The starting design is a nanobody modelled against an archaeal Mut7-C RNAse domain-containing protein, with all three binding loops (CDRs) touching the target. The structures and outcomes here are computed, not measured, so read every effect on binding as a prediction.

Target: MTEPRFLADEMLGSLARWLRIMGYDAEYARDMRDDDILRQAVDEERMLLTRDRELASRAGDRGILLQGDDAIGHLEAVVRRFDLTFDEERTRCALCNRQLVPMSVEEAAPRVPPRVLERHREFLTCPSCGRVYWKGTHWTGICGHVGEAVRRARTNSGPR

Starting design: QVQLQESGGGLVQPGGSLRLSCAASGDVLFIYEMGWYRQSPGKQRELVATISYDGSTYHVYSVKGRFTISRENAKNAWYLQMNSLKPEDTGVYYCHALLLFGEHSWGQGTQVTVSS

Co-folded model of the target and the binder:
Amino acid sequence: MTEPRFLADEMLGSLARWLRIMGYDAEYARDMRDDDILRQAVDEERMLLTRDRELASRAGDRGILLQGDDAIGHLEAVVRRFDLTFDEERTRCALCNRQLVPMSVEEAAPRVPPRVLERHREFLTCPSCGRVYWKGTHWTGICGHVGEAVRRARTNSGPR
Amino acid sequence: QVQLQESGGGLVQPGGSLRLSCAASGDVLFIYEMGWYRQSPGKQRELVATISYDGSTYHVYSVKGRFTISRENAKNAWYLQMNSLKPEDTGVYYCHALLLFGEHSWGQGTQVTVSS
Repeated sequence: MTEPRFLADEMLGSLARWLRIMGYDAEYARDMRDDDILRQAVDEERMLLTRDRELASRAGDRGILLQGDDAIGHLEAVVRRFDLTFDEERTRCALCNRQLVPMSVEEAAPRVPPRVLERHREFLTCPSCGRVYWKGTHWTGICGHVGEAVRRARTNSGPR
Repeated sequence: QVQLQESGGGLVQPGGSLRLSCAASGDVLFIYEMGWYRQSPGKQRELVATISYDGSTYHVYSVKGRFTISRENAKNAWYLQMNSLKPEDTGVYYCHALLLFGEHSWGQGTQVTVSS
């Protein structure tokens, strides 16, 4: 079974971030023509996520039409459709879509505000863009939102 | 993306009070820390006060006891109550959000002028 990969159109940037937090490969299409978006979805074997009815129709079996404005509701729908799971060890950079790697306190110190360094000791970084992520109760809360979406998808799921 | 909108600036006499407001929209769940910065003419933008997602506050020494930062979670808004204003508090005040992933978001700024 091949893990799904996603391409989110420009209306779904928040959804792309949530999918990356869950550990899924999610590209974000910004400033692209519809023809180029469709070509990328085919070329990279990605499911196309969109709120645009015509674009979803043009994508055929690859097109996933999402309704509403709520990014967590969109995440729940995608989790239900593809039976996604959450493993926070697999979390990807919300900006670059690369898997995060551990970073020492010493390496993080010059790269985060002093008040973050004072309150946190567990850091991750994106090897591509260098963004620094810090774990703590806020991170746990973010993971809780993902866990809630997964739980709702499982509870409300019928046969596909 | 988080979008920020400030309001509440203006002209006030020394010793007076103002309350600044900032409303956030977009990916608000990722906001780790909310804050206010200010920039006086000819100077760099400087931190004034912060409030973290858990309610912990920090105020720089020059405003401690006079300014109070607060948050209204239901509205995704935070405030700076400024009392006992001094001419040296004059400047453009910017609301700021630090997101968990190290992103910064800024408002456009609101002018505060403390003058006789």

Numbering is sequential along each chain, not an antibody scheme, and all substitutions are in the binder. In CDR1, L29 and F30 rest against target W18, Y32 hydrogen-bonds to target H120, and E33 forms a salt bridge with target R115. CDR2 meets target R119, T137 and H138. In CDR3, L98 and L100 lie against target W134, while F101 reaches target I21, A94 and Y133. This design is the first baseline.

Q: Do Y to H at position 53 and G to M at position 102 weaken or strengthen association with the target?

A: They are predicted to weaken it, so the baseline stays. H53 keeps the tyrosine's contacts with target T137 and H138, and M102 adds packing around target V112 and W134. However, CDR1 loses hydrogen bonds to target S14 and H138, which may outweigh that gain.

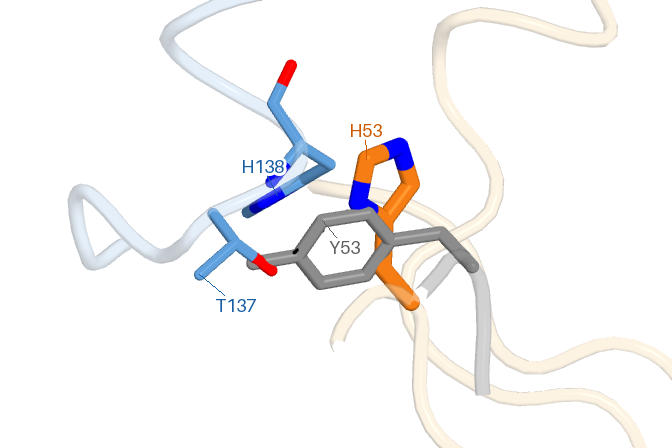
Y to H at position 53 beside target T137 and H138, with the old side chain gray, the new one orange and target residues blue. The close-ups each come from a single predicted structure, whose polar contacts are dashed; the discussion ignores those that don't recur across predictions.

Q: Do F to M at position 30, Y to L at 32, L to S at 98 and E to L at 103 leave binding intact?

A: No, predicted binding is severely impaired, and the mutant has no reliable pose. In the baseline, F30 lies against target W18, I21 and I142, while Y32 and L98 meet target W134. Removing this much hydrophobic surface may be the problem.

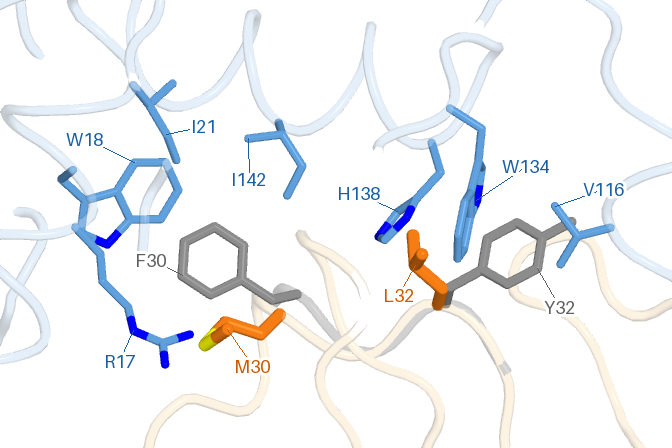
Y to L at position 32 and F to M at 30, overlaid on the baseline pose near target W18 and W134.

Q: True or false: I to V at position 31, M to R at 34, L to I at 100 and G to N at 102 would outperform the baseline.

A: True, this mutant is predicted to bind better, and it becomes the baseline. In CDR3, I100 keeps target W139 and trades W134 for I21 and I142. N102 lies against target W134, which glycine only grazed, and hydrogen-bonds to the backbone of target R111. These gains plausibly offset the lost links to target H138 and R17. V31 contributes little contact, and R34 nothing steady.

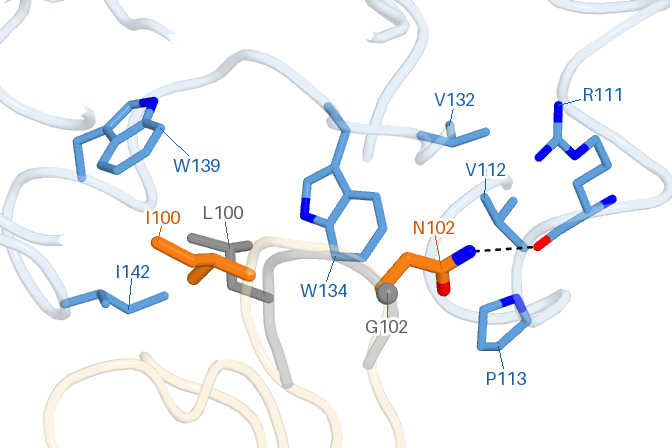
L to I at position 100 and G to N at 102, with target R111, W134, W139 and I142.

Q: Would you expect L to F at position 29, F to Y at 30, Y to W at 32 and F to N at 101 to loosen the binder's hold?

A: Yes, the predicted hold loosens greatly, and the mutant cannot be placed with confidence. Larger CDR1 side chains may crowd target W18 and H120, while asparagine removes the ring that lay against target A94, R131 and Y133.

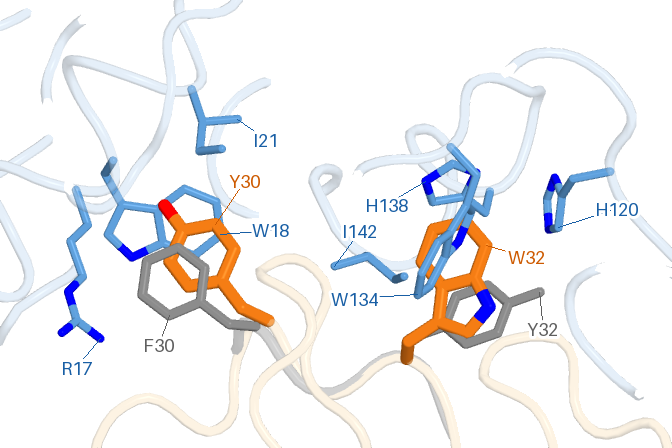
Y to W at position 32 and F to Y at 30, overlaid on the baseline pose near target W18 and H120.

Q: Could you check whether S to I at position 52 and F to Y at position 101 give the target a stronger partner?

A: Yes, a stronger partner is predicted, and both substitutions join the baseline. In CDR2, I52 presses against target R119, which serine hardly reached, probably using the arginine's hydrocarbon stem. Y101 keeps the ring's contacts with target A94, R131 and Y133 and adds L95. Either gain could compensate for binder D27 losing its hydrogen bond to target S14.

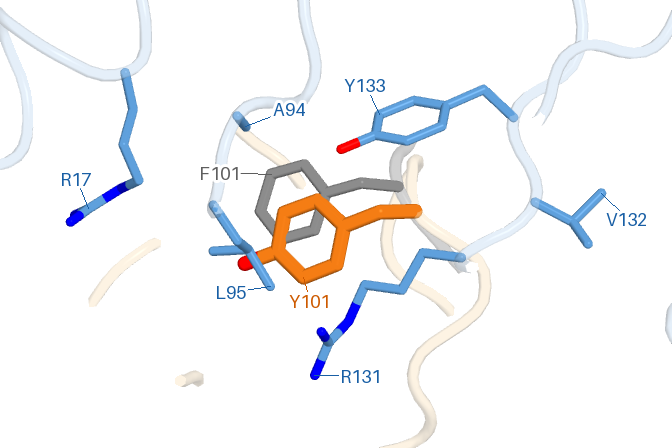
F to Y at position 101, with target A94, L95, R131 and Y133.

Q: Would ordering D to E at position 27, L to Y at 29, F to Y at 30 and Y to T at 53 give me a better binder?

A: No, a worse binder is predicted. E27 keeps the salt bridge to target R17, and Y29 keeps leucine's partners. Y30, however, trades target W18 for I21, and T53 leaves target I142 while gaining a hydrogen bond to the target's G141 backbone. The lost packing may matter more.

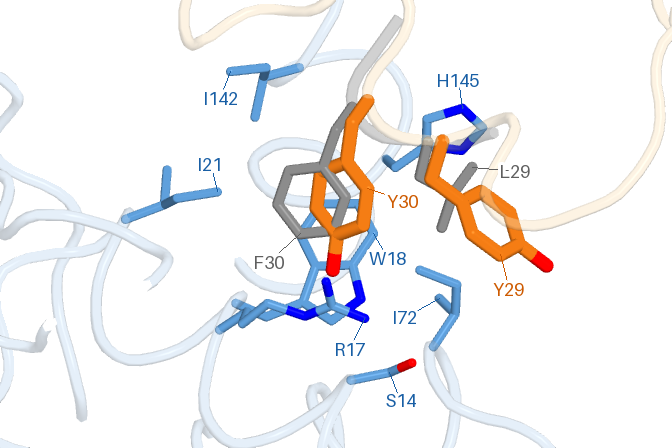
F to Y at position 30 and L to Y at 29, with target R17, W18, I21 and H145.

Q: Do Y to L at position 32, E to D at 33, Y to D at 101 and E to T at 103 weaken or strengthen the association?

A: They weaken it sharply in the prediction, leaving no dependable pose. The rings at 32 and 101 both disappear, and the glutamates that paired with target R115 and R131 are shortened or neutralized. Any of these could contribute.

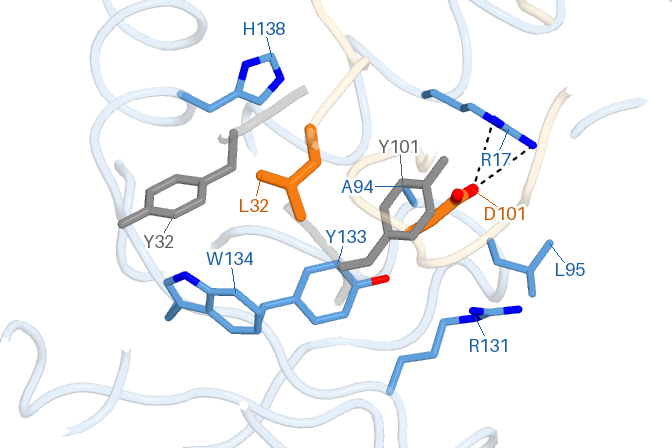
Y to D at position 101 and Y to L at 32, with target L95, Y133 and W134.

Q: Do F to V at position 30, L to Y at 99, Y to R at 101 and N to D at 102 leave binding intact?

A: No, computed binding suffers badly, and the mutant's placement is uncertain. Positions 101 and 102 face largely nonpolar target residues, including L95, V132 and W134, where burying new charges is probably costly. Valine also offers target W18 less surface than F30 does.

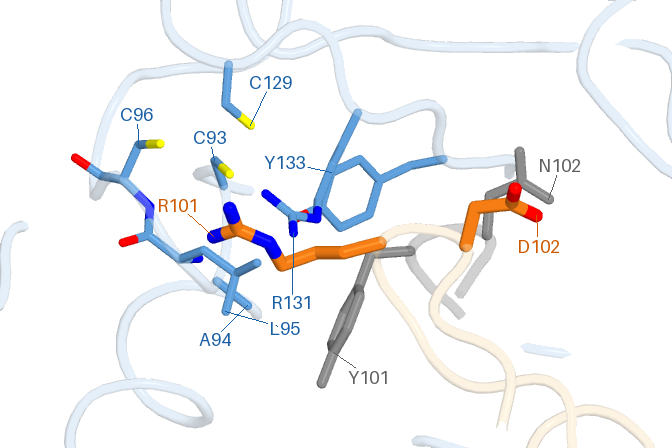
N to D at position 102 and Y to R at 101, overlaid on the baseline pose near target L95, R131 and Y133.

Q: True or false: L to K at position 29, I to D at 52, D to S at 54 and S to Q at 56 would outperform the baseline.

A: False, the mutant is predicted to underperform by far. K29 keeps target W18 but loses H145, and D52 replaces packing against target R119 with a salt bridge. Charge pairing here may be a poor substitute for nonpolar contact. Positions 54 and 56 have no steady target partner before or after.

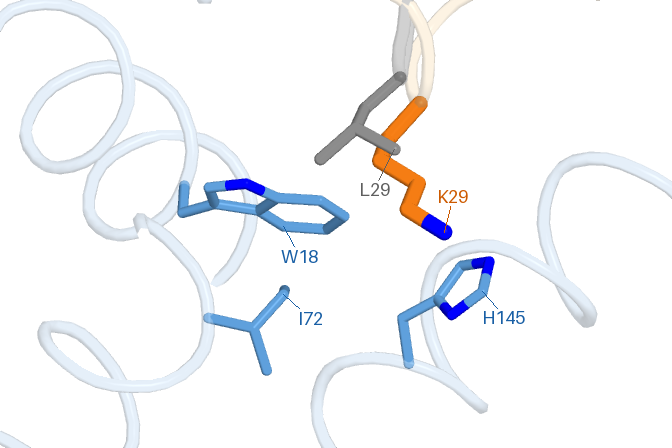
L to K at position 29, with target W18, I72 and H145.

Q: Would you expect L to F at position 29, I to T at 52, S to G at 56 and L to T at 99 to loosen the hold?

A: Yes, the modelled hold loosens. F29 loses target H145, and the smaller T52 only brushes target R119. These are the likelier causes, since positions 56 and 99 make little or no contact in either design.

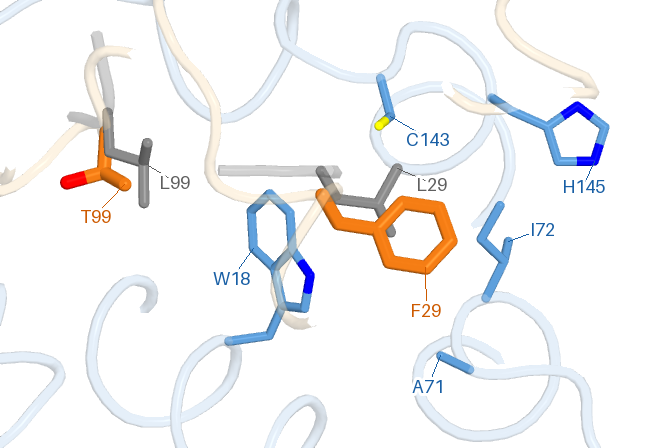
L to F at position 29 and L to T at 99, with target W18, I72 and H145.

Q: Could you check whether Y to H at position 53 and N to F at position 102 give the target a stronger partner?

A: No, a much weaker one is predicted. F102 still meets target W134 but loses V112, V132 and the hydrogen bond to the R111 backbone, which a phenyl ring cannot supply. H53 also shifts from target G141 and I142 to T137 and H138, so either substitution may be responsible.

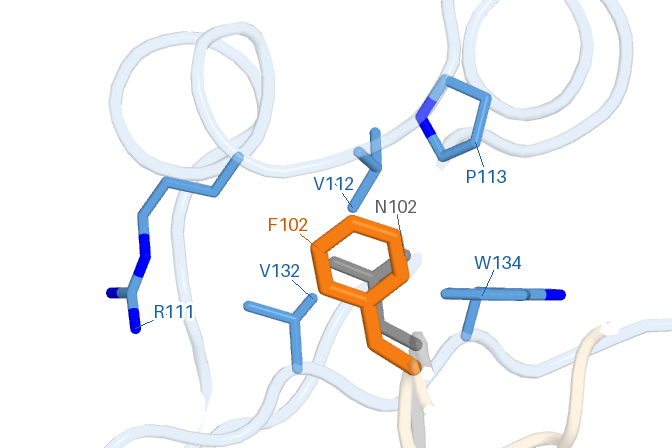
N to F at position 102, with target R111, P113 and W134.

Q: Would ordering V to W at position 31, E to D at 33, T to F at 50 and N to V at 102 give me a better binder?

A: No, a far worse binder is predicted, with no trustworthy pose. E33 and T50 both meet target R115, and a shorter acid beside a bulky ring may spoil that fit. Valine also lacks the amide that suits the backbone of target R111.

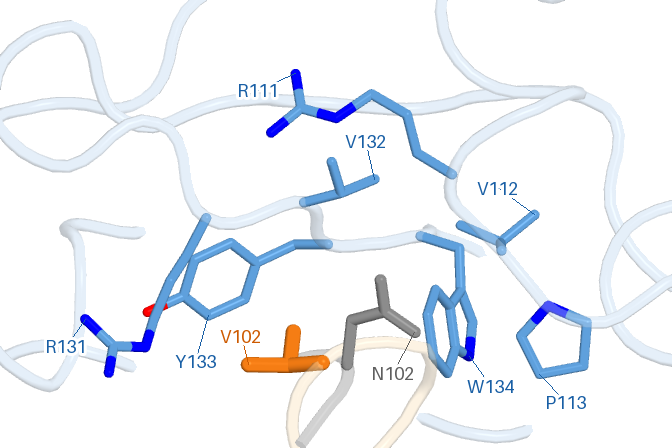
N to V at position 102, overlaid on the baseline pose near target R111, V132 and W134.

Q: Do V to G at position 31 and E to H at position 33 weaken or strengthen the association?

A: They are expected to weaken it greatly, and no clear pose emerges. Histidine removes the negative charge paired with target R115. V31 only skims target I142, but glycine there could make CDR1 too flexible.

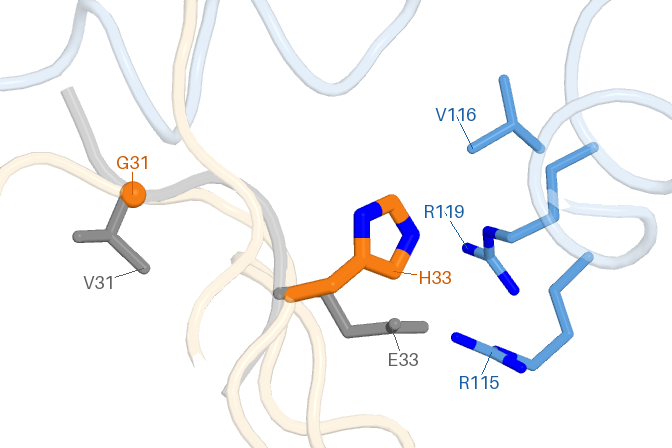
E to H at position 33 and V to G at 31, overlaid on the baseline pose near target R115, V116 and R119.

Q: Do D to W at position 27, E to P at 33, L to R at 98 and Y to L at 101 leave binding intact?

A: No, predicted binding is heavily impaired, and the pose is unresolved. The acids facing target R17 and R115 are gone, as is the ring at 101. Arginine also brings charge to where L98 met target P113 and W134, probably a poor match.

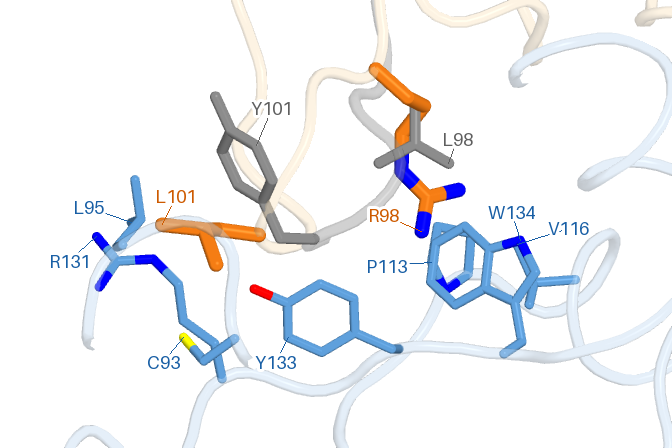
Y to L at position 101 and L to R at 98, overlaid on the baseline pose near target P113, Y133 and W134.

Q: True or false: I to S at position 52, I to L at 100, Y to T at 101 and N to L at 102 would outperform the baseline.

A: False, computed binding falls far short, without a convincing pose. Positions 52 and 100 revert to their starting residues, 101 loses its ring and 102 its amide. This probably undoes the earlier gains at target R119, L95 and R111.

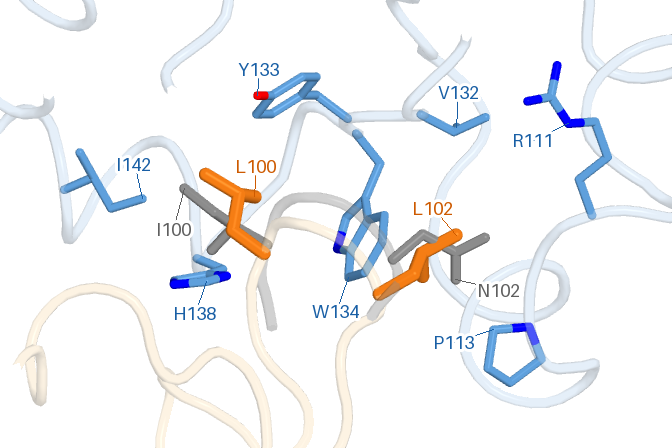
I to L at position 100 and N to L at 102, overlaid on the baseline pose near target R111, W134 and I142.

Q: Would you expect F to P at position 30, Y to F at 53, L to K at 99 and I to M at 100 to loosen the hold?

A: Yes, the predicted hold is much looser. P30 keeps target W18 but trades R17 for C143, and M100 loses target I142. F53 retains its packing, and K99 stays marginal. Binder L29 and E103 also lose target H145 and R131 respectively, suggesting that the disturbance spreads along both loops.

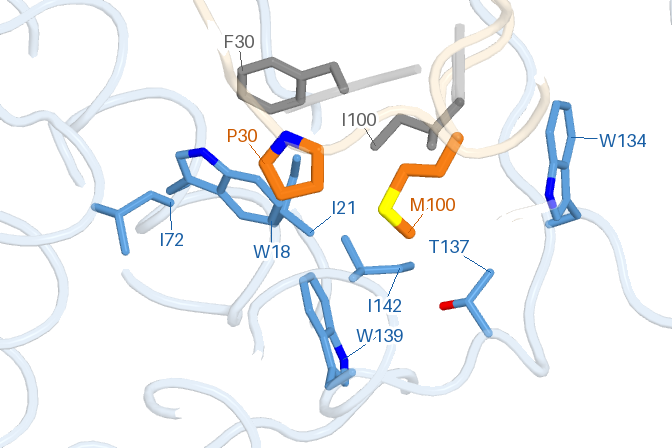
I to M at position 100 and F to P at 30, with target W18, I21, W139 and I142.

Q: Could you check whether Y to D at position 32, Y to P at 53, L to N at 98 and H to F at 104 give the target a stronger partner?

A: No, a far weaker one is predicted, and it cannot be positioned reliably. In the baseline, Y32, Y53 and L98 together cover target P113, W134 and I142. Smaller or more polar replacements probably leave that surface poorly matched.

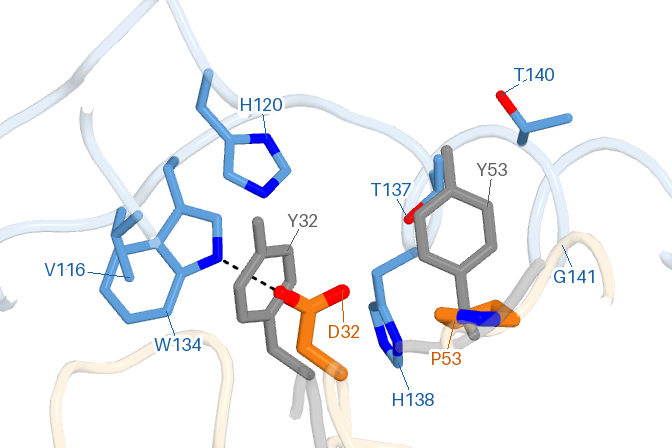
Y to D at position 32 and Y to P at 53, overlaid on the baseline pose near target H120, W134 and G141.

The best design overall comes from the fifth mutant. It carries I to V at position 31, M to R at 34, S to I at 52, L to I at 100, F to Y at 101 and G to N at 102. It is predicted to bind far better than the start, with moderate confidence in its interface.

Final design: QVQLQESGGGLVQPGGSLRLSCAASGDVLFVYERGWYRQSPGKQRELVATIIYDGSTYHVYSVKGRFTISRENAKNAWYLQMNSLKPEDTGVYYCHALLIYNEHSWGQGTQVTVSS

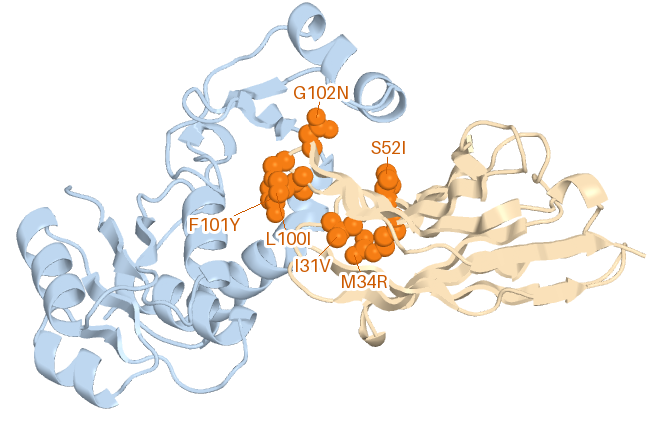
The final complex, with the target pale blue, the binder pale orange and side chains that differ from the start as orange spheres.

Substitutions always come in groups here, so the needs of each position are inferences. In CDR3, the predictions favor nonpolar L98 against target P113 and W134, branched I100 against target I21, W139 and I142, and an aromatic ring at 101 beside target Y133. At 102, they favor a small neutral amide that can hydrogen-bond to the backbone of target R111.

In the other loops, they favor L29 and F30 against target W18, tyrosine at 32 for target H120, and tyrosine at 53 for target G141 and I142. Acids at 27, 33 and 103 pair with target R17, R115 and R131, whereas target R119 appears best served by a nonpolar side chain at 52. The predictions argue against removing the rings at 30, 32 or 101, replacing E33, enlarging several CDR1 residues at once, or putting charge at 98, 101 or 102.